Engineer: The target is an N-acetyltransferase domain-containing protein.

Target sequence: MEIKLYEKQYFDQLCVVMDMARMQELKSENLEPVFVALKEAPYLEYFLSCKIYVAIKKGRLVGFIGFKPGKIEFIYIDPNEQNKGIATKLMEKVITELQRPIRLEVFTNNEQAKALYEKFGFQTIETIIENWSDEYPVKFSQDTMELR

Starting binder: EEMTEEQRERKEERIEKRRMFLEMAKKWAIRKLREAGLSKEDAEDLYEELMRQGIILSILRLMPSA

Computed backbone of the complex, before any changes:
């Protein structure tokens, strides 16, 4: 398995992995109705403005991590390739490159992801529970985690 | 006090990032609605309803996932 910088040739494969992994994430939070494919998402330009490493396994993209200075913005693994150490290797690549402290935001109830981040030494420094907006009073909860 | 200075600064950063994403989402949604054939006024009205229902805001979240 090779970890390398994102290139435009991987865009279609990255979108497939993102859409599958994002749907899995949203289903676990009962947010499936808000799903939008990455190619059609309003944040596509922001998403691609991040620095991105991809994990390639026998020519196939199986995961990726996006980041900015001091912050991990997203990490997604092909649902069929999870629990094989791919997220660990992507995290290792980025953590050695970023200046400390490093922060990320994760759903409060995503225990599997939080356990991974805790193994790297991330600690929850804030938990936020609030309505997304006054007009949409569905509660959500996210943790800010930090590696010093 | 209830909030440390560091906690206040992080809250302000989150608010500003949400504002930036809301601007992107508004421009994106109105463009898509206009491409679908709505007038500018109808597109803006529908955008406001989608915002009121929380649909636009819910699709703007990027979260790390393992």
């Amino acid at each position: 398995m090779e970890i390398k910088l994102y290139e435009k040739q991987y865009f279609d494969q990255l979108c497939v992995v993102m859409d599958m992994a994002r749907m899995q994430e949203l289903k676990s939070e009962n947010l499936e109705p808000v799903f939008v494919a990455l190619k059609e998402a309003p944040y596509l330009e922001y998403f691609l403005s991040c620095k991105i490493y991809v994990a390639i396994k026998k020519g196939r993209l199986v995961g990726f991590i996006g980041f900015k200075p001091g912050k991990i913005e997203f990490i997604y693994i092909d649902p069929n390739e999870q629990n094989k150490g791919i997220a660990t290797k992507l995290m290792e690549k980025v953590i050695t490159e970023l200046q400390r402290p490093i922060r990320l935001e994760v759903f409060t109830n995503n225990e599997q992801a939080k356990a991974l981040y805790e193994k790297f030494g991330f600690q929850t420094i804030e938990t936020i529970i609030e309505n997304w907006s006054d007009e949409y009073p569905v509660k959500f909860s996210q943790d800010t985690m930090e590696l010093r | 006090e209830e909030m440390t200075e560091e906690q206040r600064e992080r809250k302000e950063e989150r608010i500003e990032k949400r504002r930036m994403f809301l601007e992107m989402a508004k421009k994106w949604a109105i463009r898509k609605l206009r491409e679908a054939g709505l007038s500018k006024e109808d597109a803006e009205d529908l955008y406001e309803e989608l915002m009121r229902q929380g649909i636009i805001l819910s699709i703007l979240r990027l979260m790390p996932s393992a």

Analyst: All structures and effects here are computed rather than measured in an experiment.

Engineer: What does changing the binder's R to Y at position 18 do?

Analyst: The starting binder has no reliable placement on the target, so R18, in helix 1, has no contacts to assign. The edit is predicted to impair binding. The mutant cannot be placed either, which leaves the cause unclear, and the start remains the baseline.

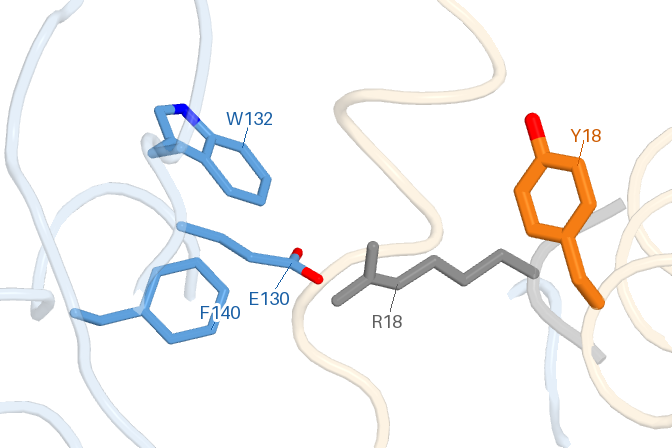
R to Y at binder position 18, with the old side chain gray, the new one orange, and target E130, W132 and F140 blue. These views use one predicted model apiece and draw its polar contacts as dashes; the text goes by what most predictions agree on, which may be fewer bonds.

Engineer: How about F to R at position 21, Q to A at 53 and R to K at 61?

Analyst: These sit in helices 1, 2 and 3, respectively, again without established contacts. Together they are predicted to impair binding and are dropped. Placement stays uncertain, and no single edit can be blamed.

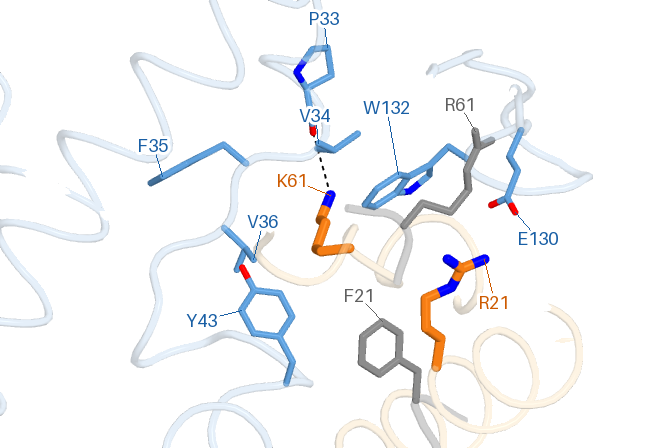
R to K at 61 and F to R at 21, with the old binder overlaid on the new pose and target V34, V36, Y43 and W132 drawn.

Engineer: Suppose R to K at position 61 comes with S to R at 65, in the loop after helix 3.

Analyst: Neither old residue has a dependable partner. This pair is predicted to improve binding and becomes the baseline. The binder now has a credible pose: its K61 hydrogen-bonds to the backbone of target K139, while its R65 rests against target F107 and hydrogen-bonds to Q142. Arginine's reach may help anchor the loop, though neither edit is tested alone.

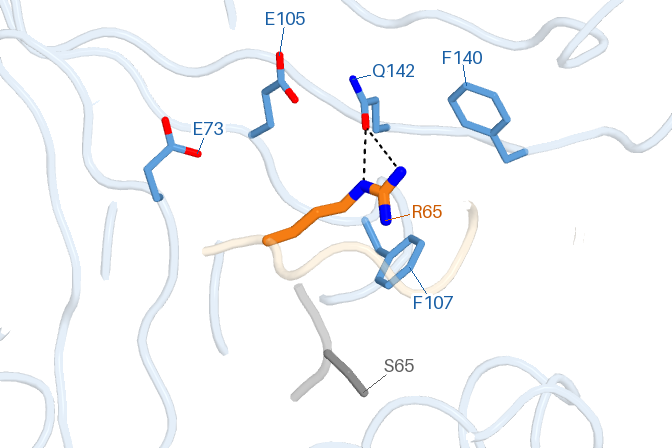
S to R at 65, with the old binder overlaid on the new pose and target E105, F107 and Q142 drawn.

Engineer: And K to R at position 17, in helix 1?

Analyst: K17 lies against target Y46 and forms a salt bridge with E73, close to the target's like-charged K71. Predicted binding is essentially unchanged, so the baseline stands. R17 hydrogen-bonds to Y46 but keeps both the attraction and the repulsion, which may explain the tie.

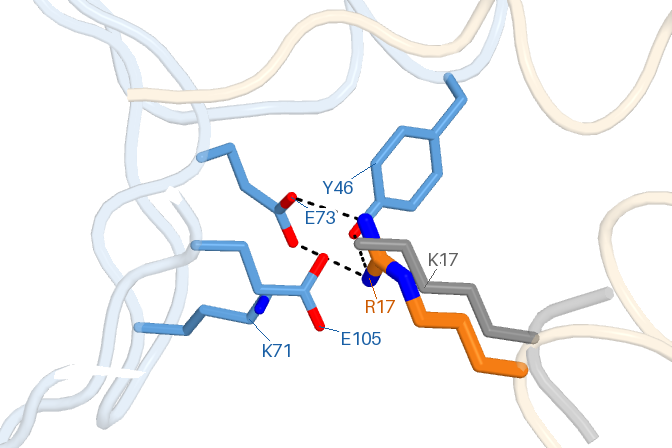
K to R at 17, with target Y46, K71, E73 and E105.

Engineer: What about R to V at position 18, with S to I at 58, I to F at 59 and L to Y at 62 in helix 3?

Analyst: R18 pairs with target E130 and touches W132 and F140. S58 meets target V34, and I59 meets V36 and P42. L62 nestles among target residues including L26, V34 and Y43, with backbone hydrogen bonds to R22 and Y43. The set is predicted to impair binding severely and is discarded. No reliable pose survives, possibly because this hydrophobic patch cannot accommodate the combined bulk, or because the salt bridge is gone.

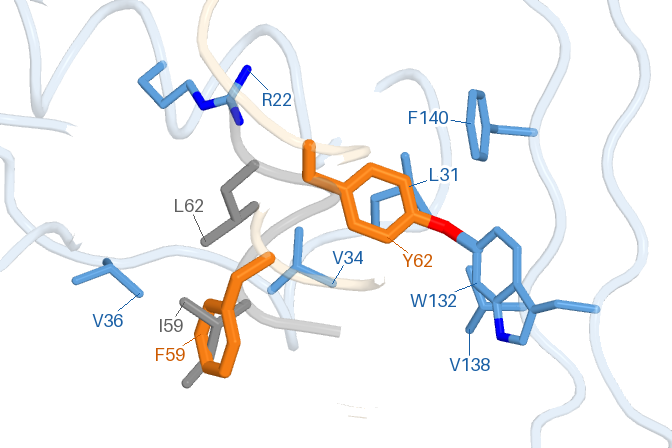
L to Y at 62 and I to F at 59, with target R22, V34, V36 and W132.

Engineer: Does D to A at position 45 matter?

Analyst: Binder D45, in helix 2, has no lasting contact with the target. The edit leaves predicted binding about level and is not kept. Alanine finds no partner either, suggesting that this position lies outside the interface.

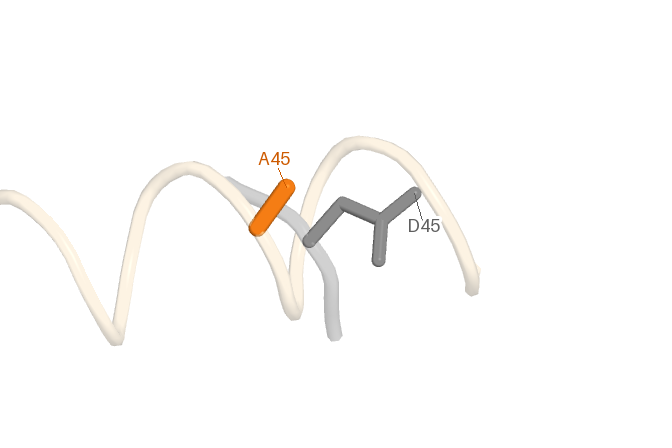
D to A at 45, with no target residue near enough to draw.

Engineer: What happens with P to V at position 64?

Analyst: This loop proline sits against the target's aromatic Y43, F47 and F74. Valine is predicted to impair binding greatly, so proline stays. The mutant loses its defined placement. Proline restricts the backbone, and it probably shapes the loop while offering its ring to those aromatics.

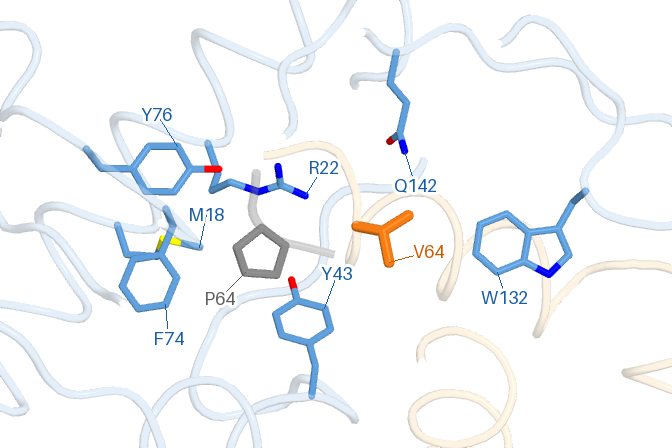
P to V at 64, with the mutant overlaid on the earlier pose and target M18, Y43, F74 and Y76 drawn.

Engineer: In helix 1, consider R to L at position 10, K to R at 17 and M to Y at 24.

Analyst: R10 touches target I125 and pairs with E126, K17 has the contacts described earlier, and M24 leans on target Y46. The combination is predicted to improve binding, and all three edits enter the baseline. The pose shifts. L10 meets target R103, R17 keeps the bridge to E73, and Y24 spreads over target E45, Y46 and S49. Binder R31 gains a salt bridge to target E45, while bridges to target E130 disappear. Since the edit at 17 is neutral alone, tyrosine's broader surface or the leucine may be responsible.

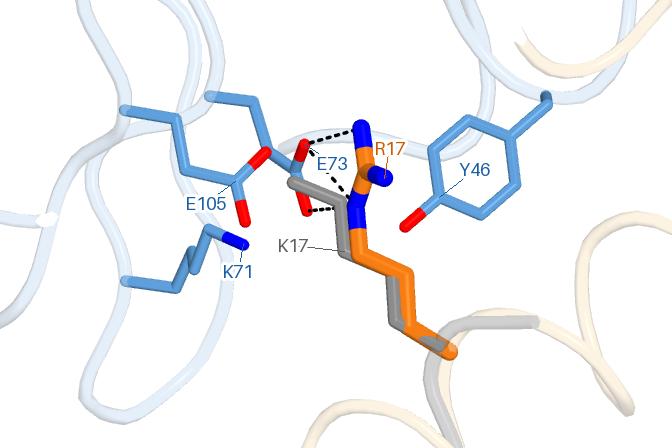
K to R at 17, with the old binder overlaid on the new pose and target Y46, K71 and E73 drawn.

Engineer: How does L to K at position 22 fare?

Analyst: Binder L22, in helix 1, does not consistently touch the target. The edit is predicted to impair binding and is rejected. Lysine has no steady partner either, so direct contacts do not explain this. The effect may be indirect, as binder E6 ends up near the like-charged target E146.

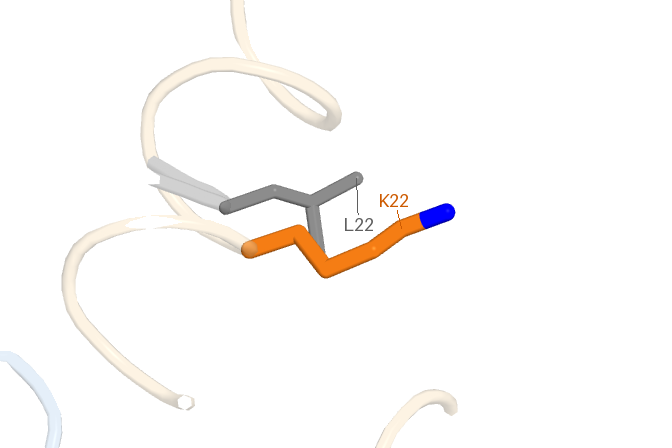
L to K at 22, with no target residue close enough to show.

Engineer: And A to V at position 25, in the same helix?

Analyst: A25 has no persistent target contact. Valine is predicted to improve binding and joins the baseline. It only grazes target P42. It might fill a little space there, but so light a contact is a thin explanation.

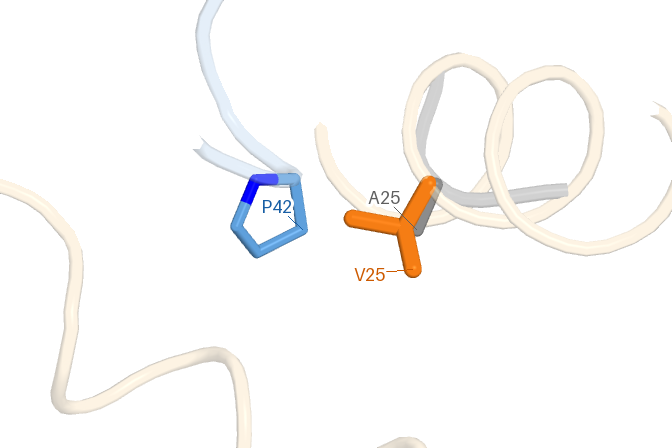
A to V at 25, with target P42.

Engineer: What does R to Y at position 65 do?

Analyst: R65 lies along target E105 and F107 and hydrogen-bonds to Q142, with the target's positive R22 nearby. Tyrosine is predicted to impair binding sharply, and arginine is retained. The binder can no longer be placed with confidence. Arginine's flexible reach and hydrogen bonding seem to outweigh any repulsion from R22.

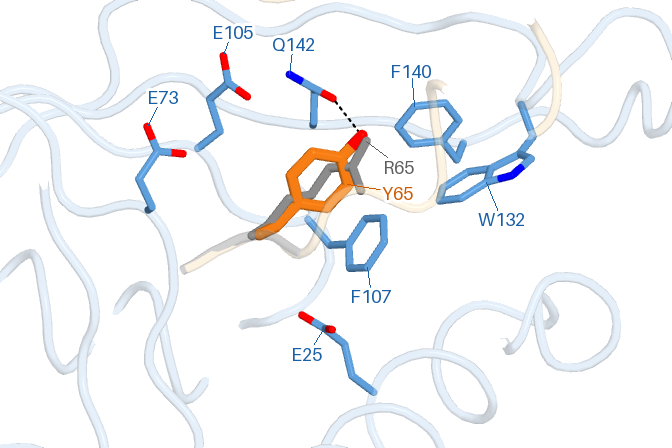
R to Y at 65, with target E105, F107 and Q142.

Engineer: Take E to D at position 6, L to Y at 10, W to M at 28 and K to A at 32.

Analyst: Along helix 1, E6 forms a salt bridge with target R148, L10 contacts R103, W28 covers P42, and K32 brushes E40. These edits are predicted to impair binding heavily, and none is kept. The pose becomes unreliable. A shorter acid or the loss of tryptophan's broad ring could contribute, but the effects cannot be separated.

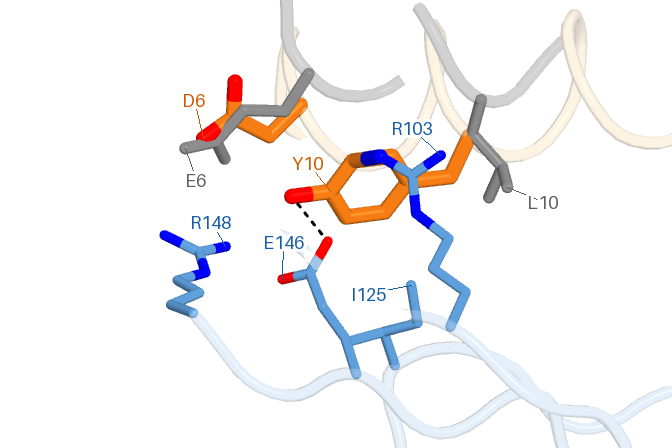
L to Y at 10 and E to D at 6, with target R103, I125, E146 and R148.

Engineer: What about F to H at position 21?

Analyst: F21, in helix 1, presses against target Y43 and Y46. Histidine is predicted to improve binding, giving a new baseline. H21 keeps only Y46, while binder L62 gains contact with target W132. A smaller, more polar ring may let neighboring parts settle. Polarity alone may not suffice, since arginine here belongs to an earlier losing mutant.

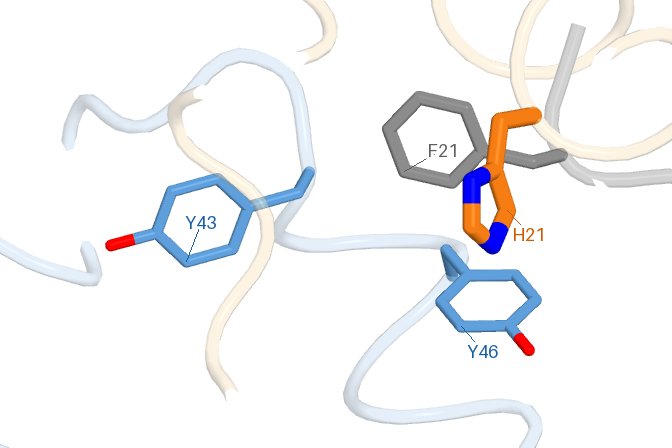
F to H at 21, with target Y43 and Y46.

Engineer: Is there any effect from L to A at position 33?

Analyst: L33, in helix 1, lacks a regular target partner. Predicted binding hardly moves, and the baseline keeps leucine. Alanine makes no lasting contact either, consistent with a position off the binding surface.

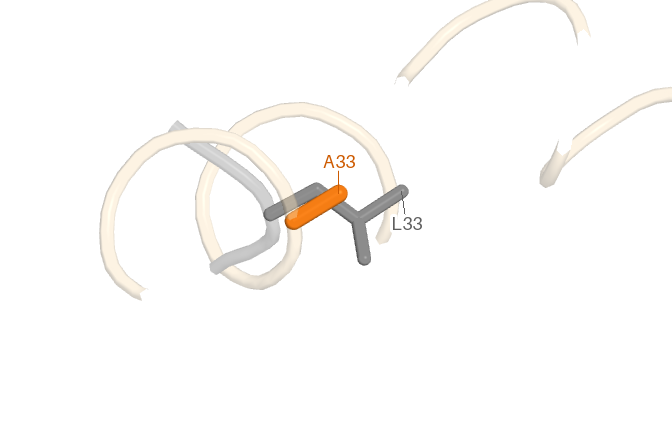
L to A at 33, with no target residue within drawing range.

Engineer: How about K to R at position 26 with M to W at 63?

Analyst: K26, in helix 1, has no stable target contact, and M63, in the loop, touches target Y43. Binding is predicted to stay about the same, so the pair is not adopted. W63 reaches both target Y43 and Y46, but binder P64 loses target M18, perhaps offsetting the gain. R26 remains unengaged.

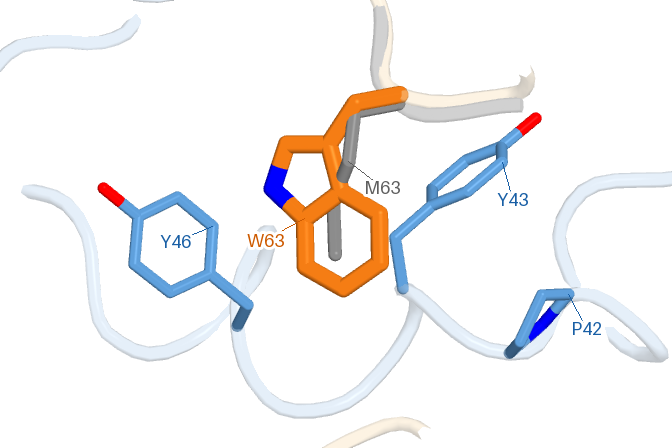
M to W at 63, with target P42, Y43 and Y46.

Engineer: And M to I at position 20, L to D at 57, S to F at 58 and M to W at 63?

Analyst: M20, in helix 1, rests on target Y46. In helix 3, L57 has no steady partner and S58 skims target W132 and S133. M63 touches target Y43. This mutant is predicted to improve binding and becomes the baseline. F58 now packs against W132, and W63 spans Y43 and Y46, while I20 scarcely reaches Y46 and D57 has no lasting contact. Aromatic packing at 58 is a plausible contributor, given the earlier tie with W63, but it is not isolated.

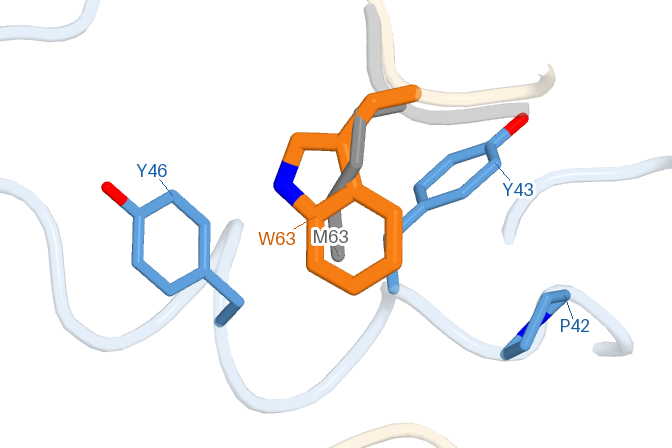
M to W at 63, shown beside target P42, Y43 and Y46.

Engineer: Which design is best overall?

Analyst: That latest baseline, predicted to bind far better than the start. It carries L10, R17, I20, H21, Y24, V25, D57, F58, K61, W63 and R65.

Its sequence is: EEMTEEQRELKEERIERRRIHLEYVKKWAIRKLREAGLSKEDAEDLYEELMRQGIIDFILKLWPRA

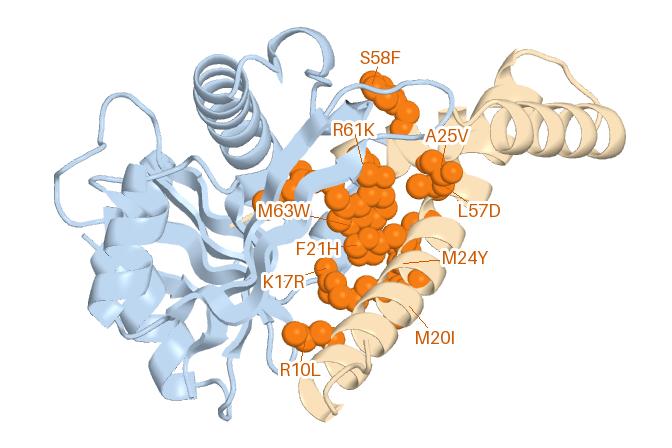
The whole final complex, with the target pale blue, the binder pale orange, and side chains that differ from the start as orange spheres.

Engineer: What does this target want from a binder?

Analyst: The predictions favor a first helix that combines complementary charges with rings. Binder E13, R14, R17 and R31 form salt bridges with target R103, E126, E73 and E45, respectively. A compact ring at 21 and tyrosine at 24 meet target Y46, tryptophan at 28 covers target A41 and P42, and valine is preferred to alanine at 25.

In helix 3 and the loop, they favor closely fitted hydrophobic side chains: F58 on target W132, I59 on target P42, and L62, W63 and P64 around target Y43. Long, positive side chains add hydrogen bonds, from K61 to the backbone of target W132 and from R65 to target Q142. Binder A66 pairs backbone to backbone with target E105.

The predictions argue against valine at 64, tyrosine at 65 and lysine at 22. Enlarging 58, 59 and 62 together while removing R18, or altering 6, 10, 28 and 32 together, also looks risky, although that evidence applies only to the combinations.